Mutating a minibinder against Mycobacterium LpqE

The target is the lipoprotein LpqE from Mycobacterium.

Target sequence: MLISASDIGADTTLGPPQQNPGGVAGVAVTFSNNAKTHTIDDLLVVFTDPAAAAQGAKDRPASLSKYVTGAPQPFSVGTNGIIVVGPSPDNTKSVTYVVFAEGKVVVDLEFDSGPNDAAPQDFVLDVAKKQDEAVKSRVS

Starting binder sequence: HTFSITAIMRASKEMLEENKEFFKELGILFAKYEGPVEGVEMKETLTEIAPGLYELRIDFTFRRKN

Nothing here was measured at the bench: the structures and the outcomes are all computed predictions.

What does I8T do in the binder's first strand? Ile8 makes a backbone-to-backbone hydrogen bond with the target's Thr30.

Prediction: Binding is about the same, and the starting design remains the incumbent, the best so far. Threonine keeps the bond, which uses no side-chain atoms.

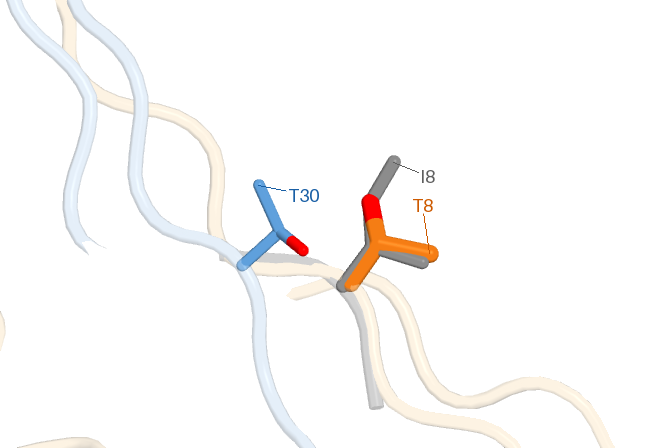
I8T beside the target's Thr30, with the old side chain in gray, the new one in orange and target residues in blue. Here and below, any dashes link polar atoms that lie close in one sampled model; the text goes by what most predictions agree on, which may be fewer bonds.

What about L53I, in the binder's third strand? Leu53 only grazes the target's Ile8.

Prediction: There is no real change, and the mutation is not kept. Isoleucine rests against the target's Asp7, while the binder's Met15 loses contact with the target's Val27, perhaps an even trade.

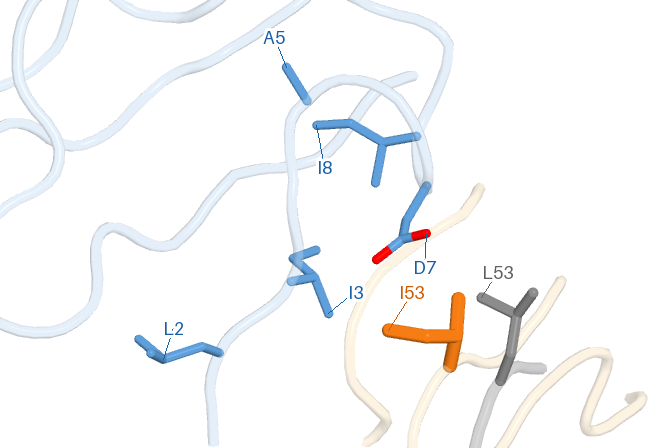
L53I with the target's Ile3, Asp7 and Ile8.

How does A11P fare? Ala11, in the binder's first strand, packs against the target's Val27.

Prediction: This variant is predicted to bind far more weakly and is discarded. It cannot be placed reliably on the target. Proline restricts the backbone and lacks an amide hydrogen, so it may distort this stretch of strand.

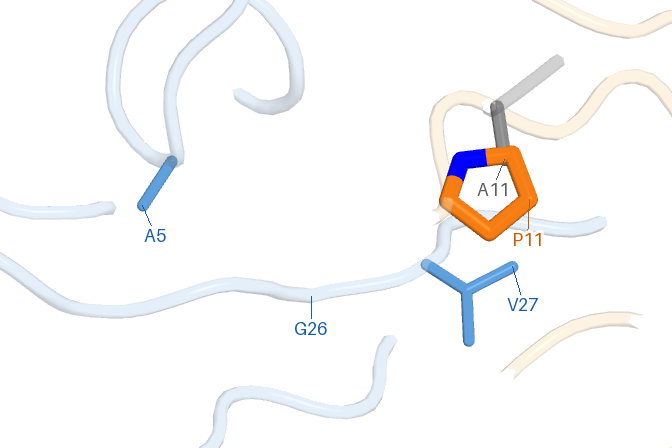
A11P with the target's Gly26 and Val27.

What happens with A7L? Ala7, on the same binder strand, lies against the target's Phe31.

Prediction: The result is a predicted loss, so alanine stays. No dependable binding arrangement emerges, leaving the cause uncertain, but leucine may be too large for the space beside the target's ring.

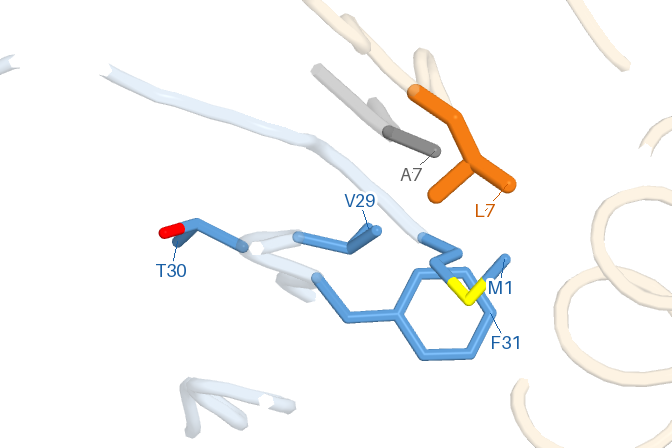
A7L with the target's Val29, Thr30 and Phe31.

What does G27Y do in the binder's first helix? Gly27 just brushes the target's Phe31.

Prediction: Binding is expected to be weaker, and glycine stays. The variant's position on the target is uncertain. Going from no side chain to a large ring could crowd the helix away from the surface.

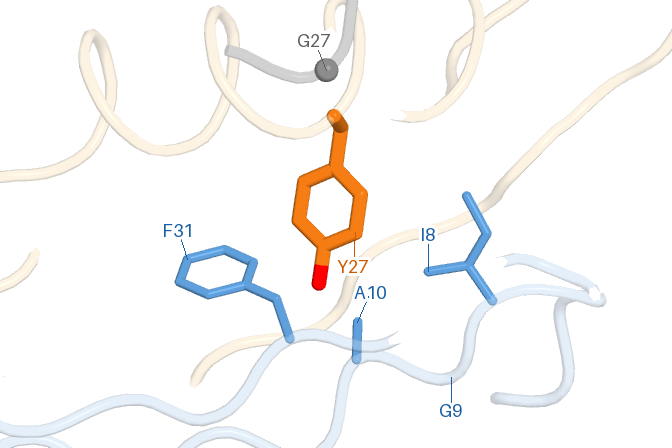
G27Y with the target's Ile8, Gly9, Ala10 and Phe31.

And M9F? Met9, in the binder's first strand, packs against the target's Val29.

Prediction: This is a predicted loss, with no trustworthy complex to inspect, and the incumbent stands. Both side chains are hydrophobic, so shape may be the issue: methionine can bend to fit where a rigid ring cannot.

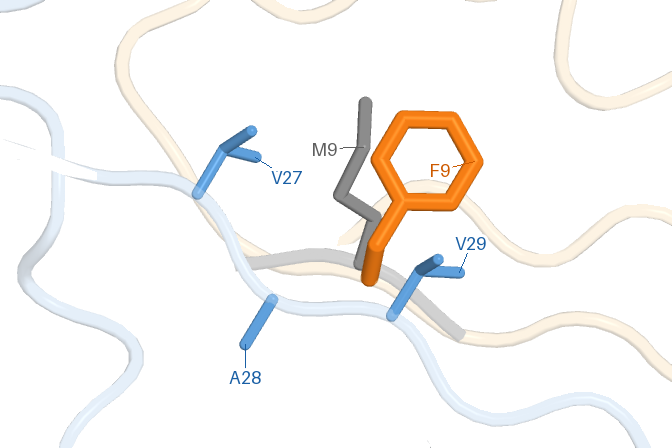
M9F with the target's Val27, Ala28 and Val29.

What comes of F30H? Phe30, in the binder's first helix, touches the target's Phe31, Ser32, His38 and Ile40.

Prediction: The variant is predicted to bind more weakly and is dropped. Its placement is unreliable, but smaller, more polar histidine is plausibly a poor match for this partly hydrophobic patch.

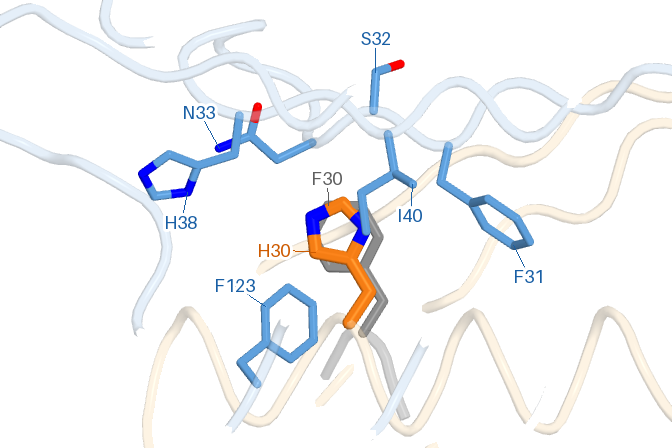
F30H with the target's Phe31, Ser32, His38 and Ile40.

How does I8E compare? The binder's Ile8 pairs through its backbone with the target's Thr30.

Prediction: Binding is essentially unchanged, so isoleucine stays. Glutamate preserves the same hydrogen bond, suggesting that this position tolerates a charge and does not need a hydrophobic side chain.

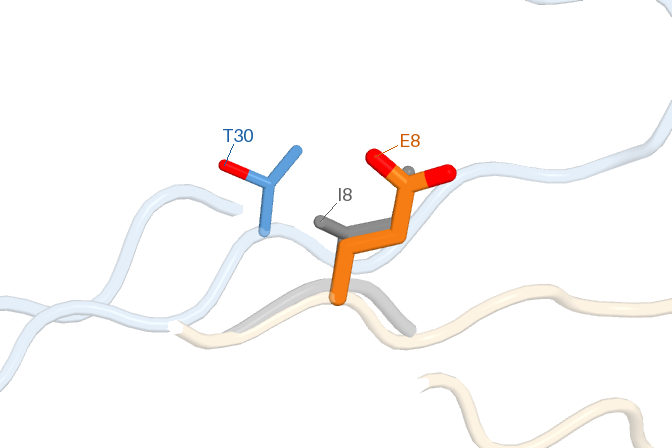
I8E beside the target's Thr30.

What is the effect of M15D? Met15, in the binder's first helix, covers the target's Gly26 and Val27.

Prediction: The variant comes out level with the incumbent and is not adopted. Aspartate makes no lasting contact with the target, so methionine's packing here seems to contribute little.

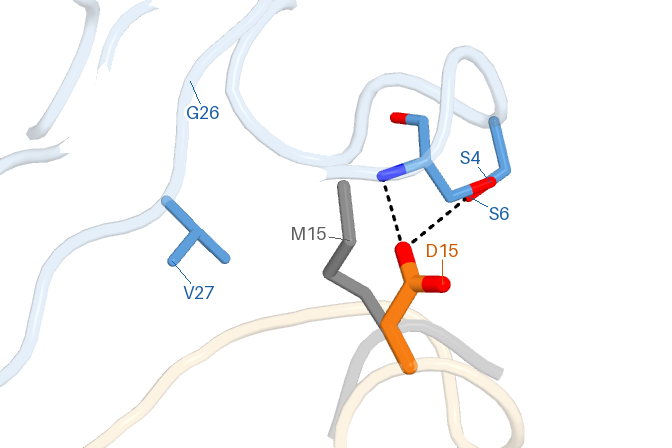
M15D with the target's Gly26 and Val27.

What about F22V, further along that helix? The binder's Phe22 leans on Lys130, Gln131 and Ala134 in a target helix.

Prediction: This is a large predicted gain, and the variant becomes the incumbent. Valine touches only the target's Ala134, but contacts appear elsewhere: the binder's Asn19, Leu26 and Leu53 now meet the target's Val27, Val127 and Asp7, respectively. The bulky ring may have been propping the two proteins apart.

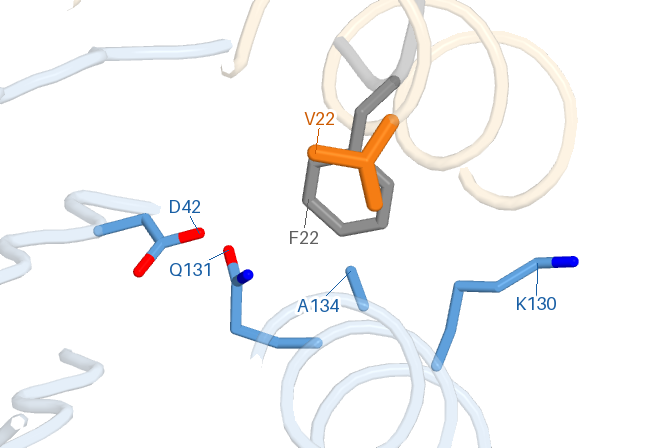
F22V with the target's Lys130, Gln131 and Ala134.

With F22V in place, what does T6Y do? Thr6, in the binder's first strand, forms a backbone hydrogen bond with the target's Ser32.

Prediction: Binding hardly shifts, and threonine stays. Tyrosine keeps the bond and also packs against that serine. The binder's Ile5 gains contact with the target's Asn33 while the binder's Asn19 leaves the target's Val27, changes that may cancel out.

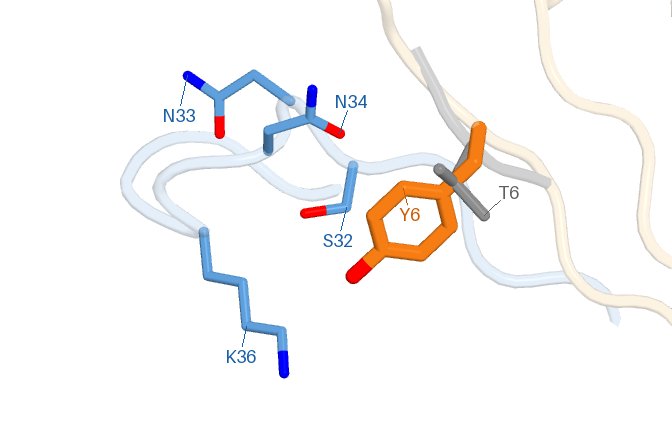
T6Y with the target's Ser32, Asn33 and Asn34.

How does R10A fare? The backbone of Arg10, on the same binder strand, is hydrogen-bonded to that of the target's Ala28.

Prediction: Weaker binding is expected, so arginine is retained. The backbone bond survives, but the binder's Leu53 loses the target's Ile3 and Asp7. Arginine may help hold that region in place, although its own contacts do not show how.

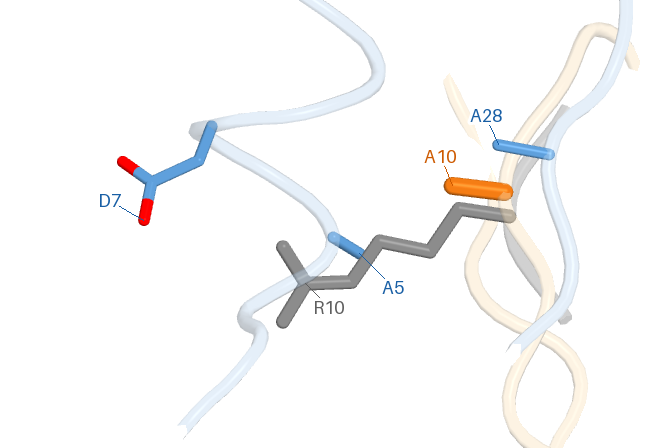
R10A with the target's Ala5, Asp7 and Ala28.

What happens with F30L? The binder's Phe30 sits against the target's Phe31, Ser32, His38 and Ile40.

Prediction: It is a predicted loss, and the incumbent holds. Leucine keeps the target's Phe31 and Ile40 and reaches its Phe123, but gives up Ser32 and His38. The binder's Asn19 and Leu53 also lose contacts. Together with the histidine result, this suggests the site wants a broad, nonpolar ring.

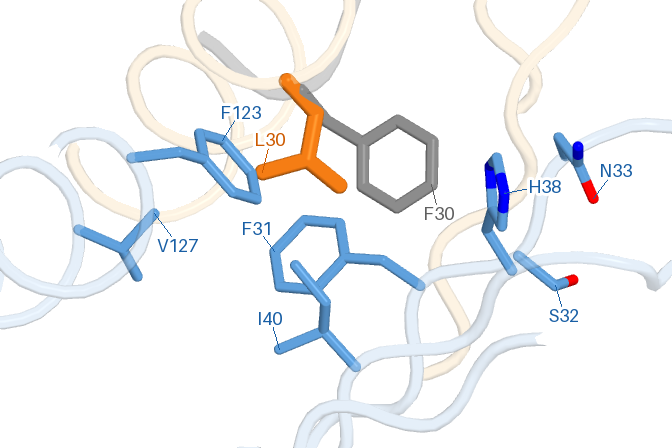
F30L with the target's Phe31, Ser32, His38, Ile40 and Phe123.

What does S12P do? Ser12, in the loop after the binder's first strand, only skims the target's Ile3.

Prediction: The variant is predicted to bind more weakly and is set aside. Proline has no stable target contact, and the backbone bond between the binder's Arg10 and the target's Ala28 disappears, along with packing by the binder's Asn19 and Leu53. A stiffer loop may pull the strand's end out of position.

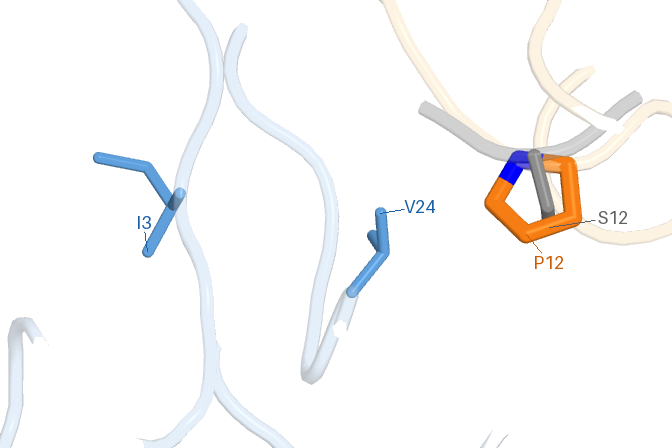
S12P with the target's Ile3 and Val24.

And L26Y? Leu26, in the binder's first helix, nestles among the target's Phe31, Val127 and Lys130.

Prediction: The predicted loss is large, and leucine stays. Tyrosine hydrogen-bonds to the target's Gln131, including its backbone, but abandons Val127. The salt bridge from the binder's Glu25 to the target's Lys130 breaks, and the binder's Asn19 and Leu53 lose packing. The longer side chain probably displaces the helix, at a cost the new bonds cannot repay.

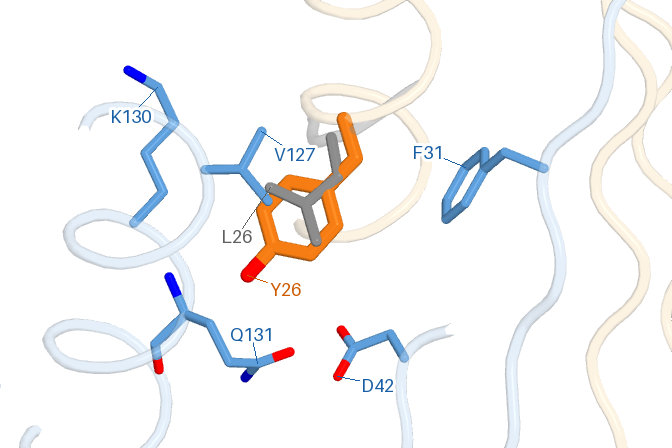
L26Y with the target's Phe31, Val127, Lys130 and Gln131.

What comes of I8D? The binder's Ile8 still meets the target's Thr30 backbone to backbone.

Prediction: This variant is predicted to bind more tightly and becomes the incumbent, carrying F22V + I8D. Aspartate makes the same backbone bond and nothing new, so the contacts do not explain the gain. Charge alone is a doubtful explanation, since glutamate made no difference, though it was tried before F22V.

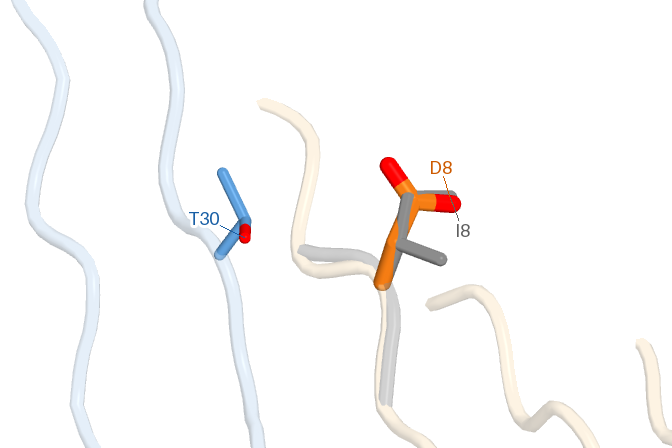
I8D beside the target's Thr30.

What does F30H do in this incumbent? The binder's Phe30 now spans the target's Phe31, Ser32, Asn33, His38, Thr39 and Ile40.

Prediction: Binding is expected to be far weaker, and phenylalanine stays. Histidine holds on to the target's Phe31, Ser32 and Ile40 but loses Asn33, His38 and Thr39. Like leucine, it seems unable to cover the whole patch.

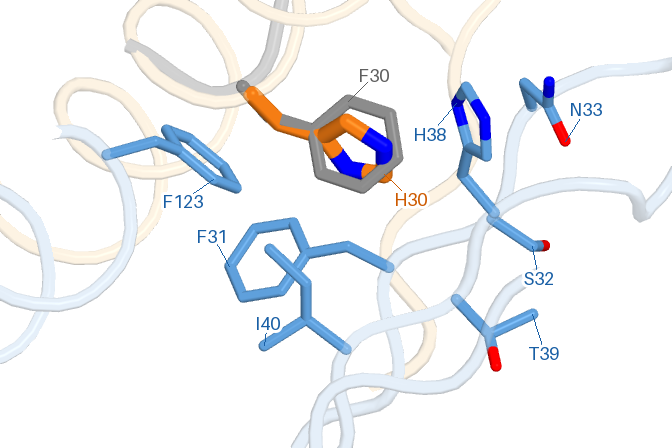
F30H with the target's Phe31, Ser32, Asn33, His38, Thr39 and Ile40.

How does S4P fare? Ser4, near the start of the binder's first strand, shares a backbone hydrogen bond with the target's Asn34.

Prediction: This is a predicted gain, and the mutation is kept. Proline gives up the hydrogen bond and packs against the target's Asn34 instead. That packing, or a less flexible strand entrance, may outweigh the lost bond.

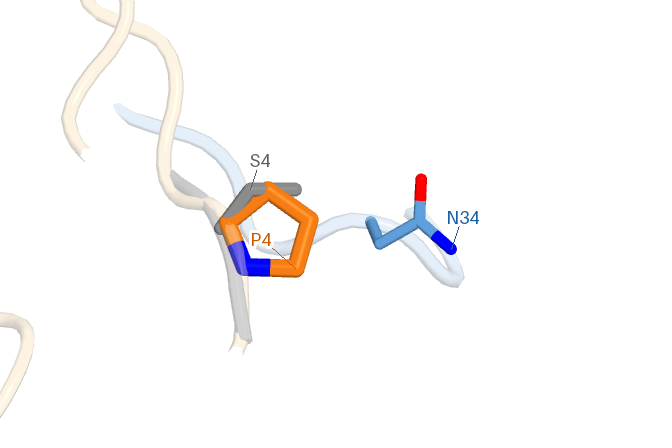
S4P beside the target's Asn34.

The best design overall carries S4P + I8D + F22V. It is predicted to bind far more tightly than the starting design, with a confidently modelled interface.

Final binder sequence: HTFPITADMRASKEMLEENKEVFKELGILFAKYEGPVEGVEMKETLTEIAPGLYELRIDFTFRRKN

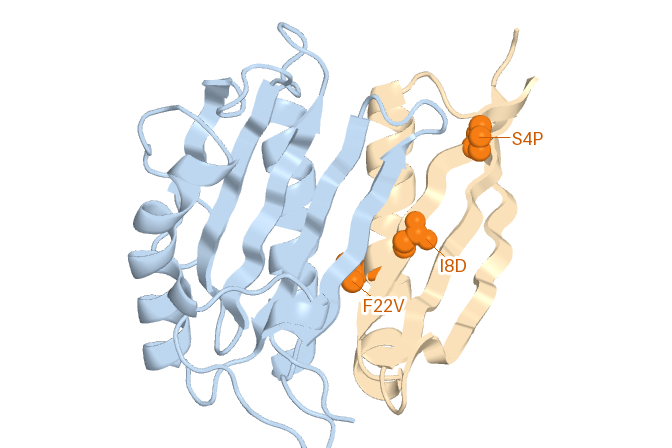
The final complex, with the target in pale blue, the binder in pale orange and the mutated side chains as orange spheres.

So what does LpqE want from a binder? The predictions favor a strand paired with the target's own, with backbone bonds from binder positions 6, 8 and 10 to the target's Ser32, Thr30 and Ala28. Binder positions 6 and 8 tolerate varied side chains, with aspartate favored at 8, while 10 prefers arginine to alanine. Between them, the binder's small Ala7 and flexible Met9 suit the target's Phe31 and Val29 better than bulkier replacements. Proline is favored at binder position 4 but best avoided at 11 and 12.

On the binder's helix, the predictions favor phenylalanine at 30, against the target's Phe31, His38 and Ile40, and leucine at 26, against the target's Phe31, Val127 and Lys130. They also favor compact valine at 22, facing the target's Ala134, and glycine over tyrosine at 27. The binder's Phe23, Glu25, Leu29, Tyr33 and Glu34 add packing and polar contacts but were never varied. Above all, the predictions argue against large rings at binder positions 22, 26 and 27, and against giving up the phenylalanine at 30.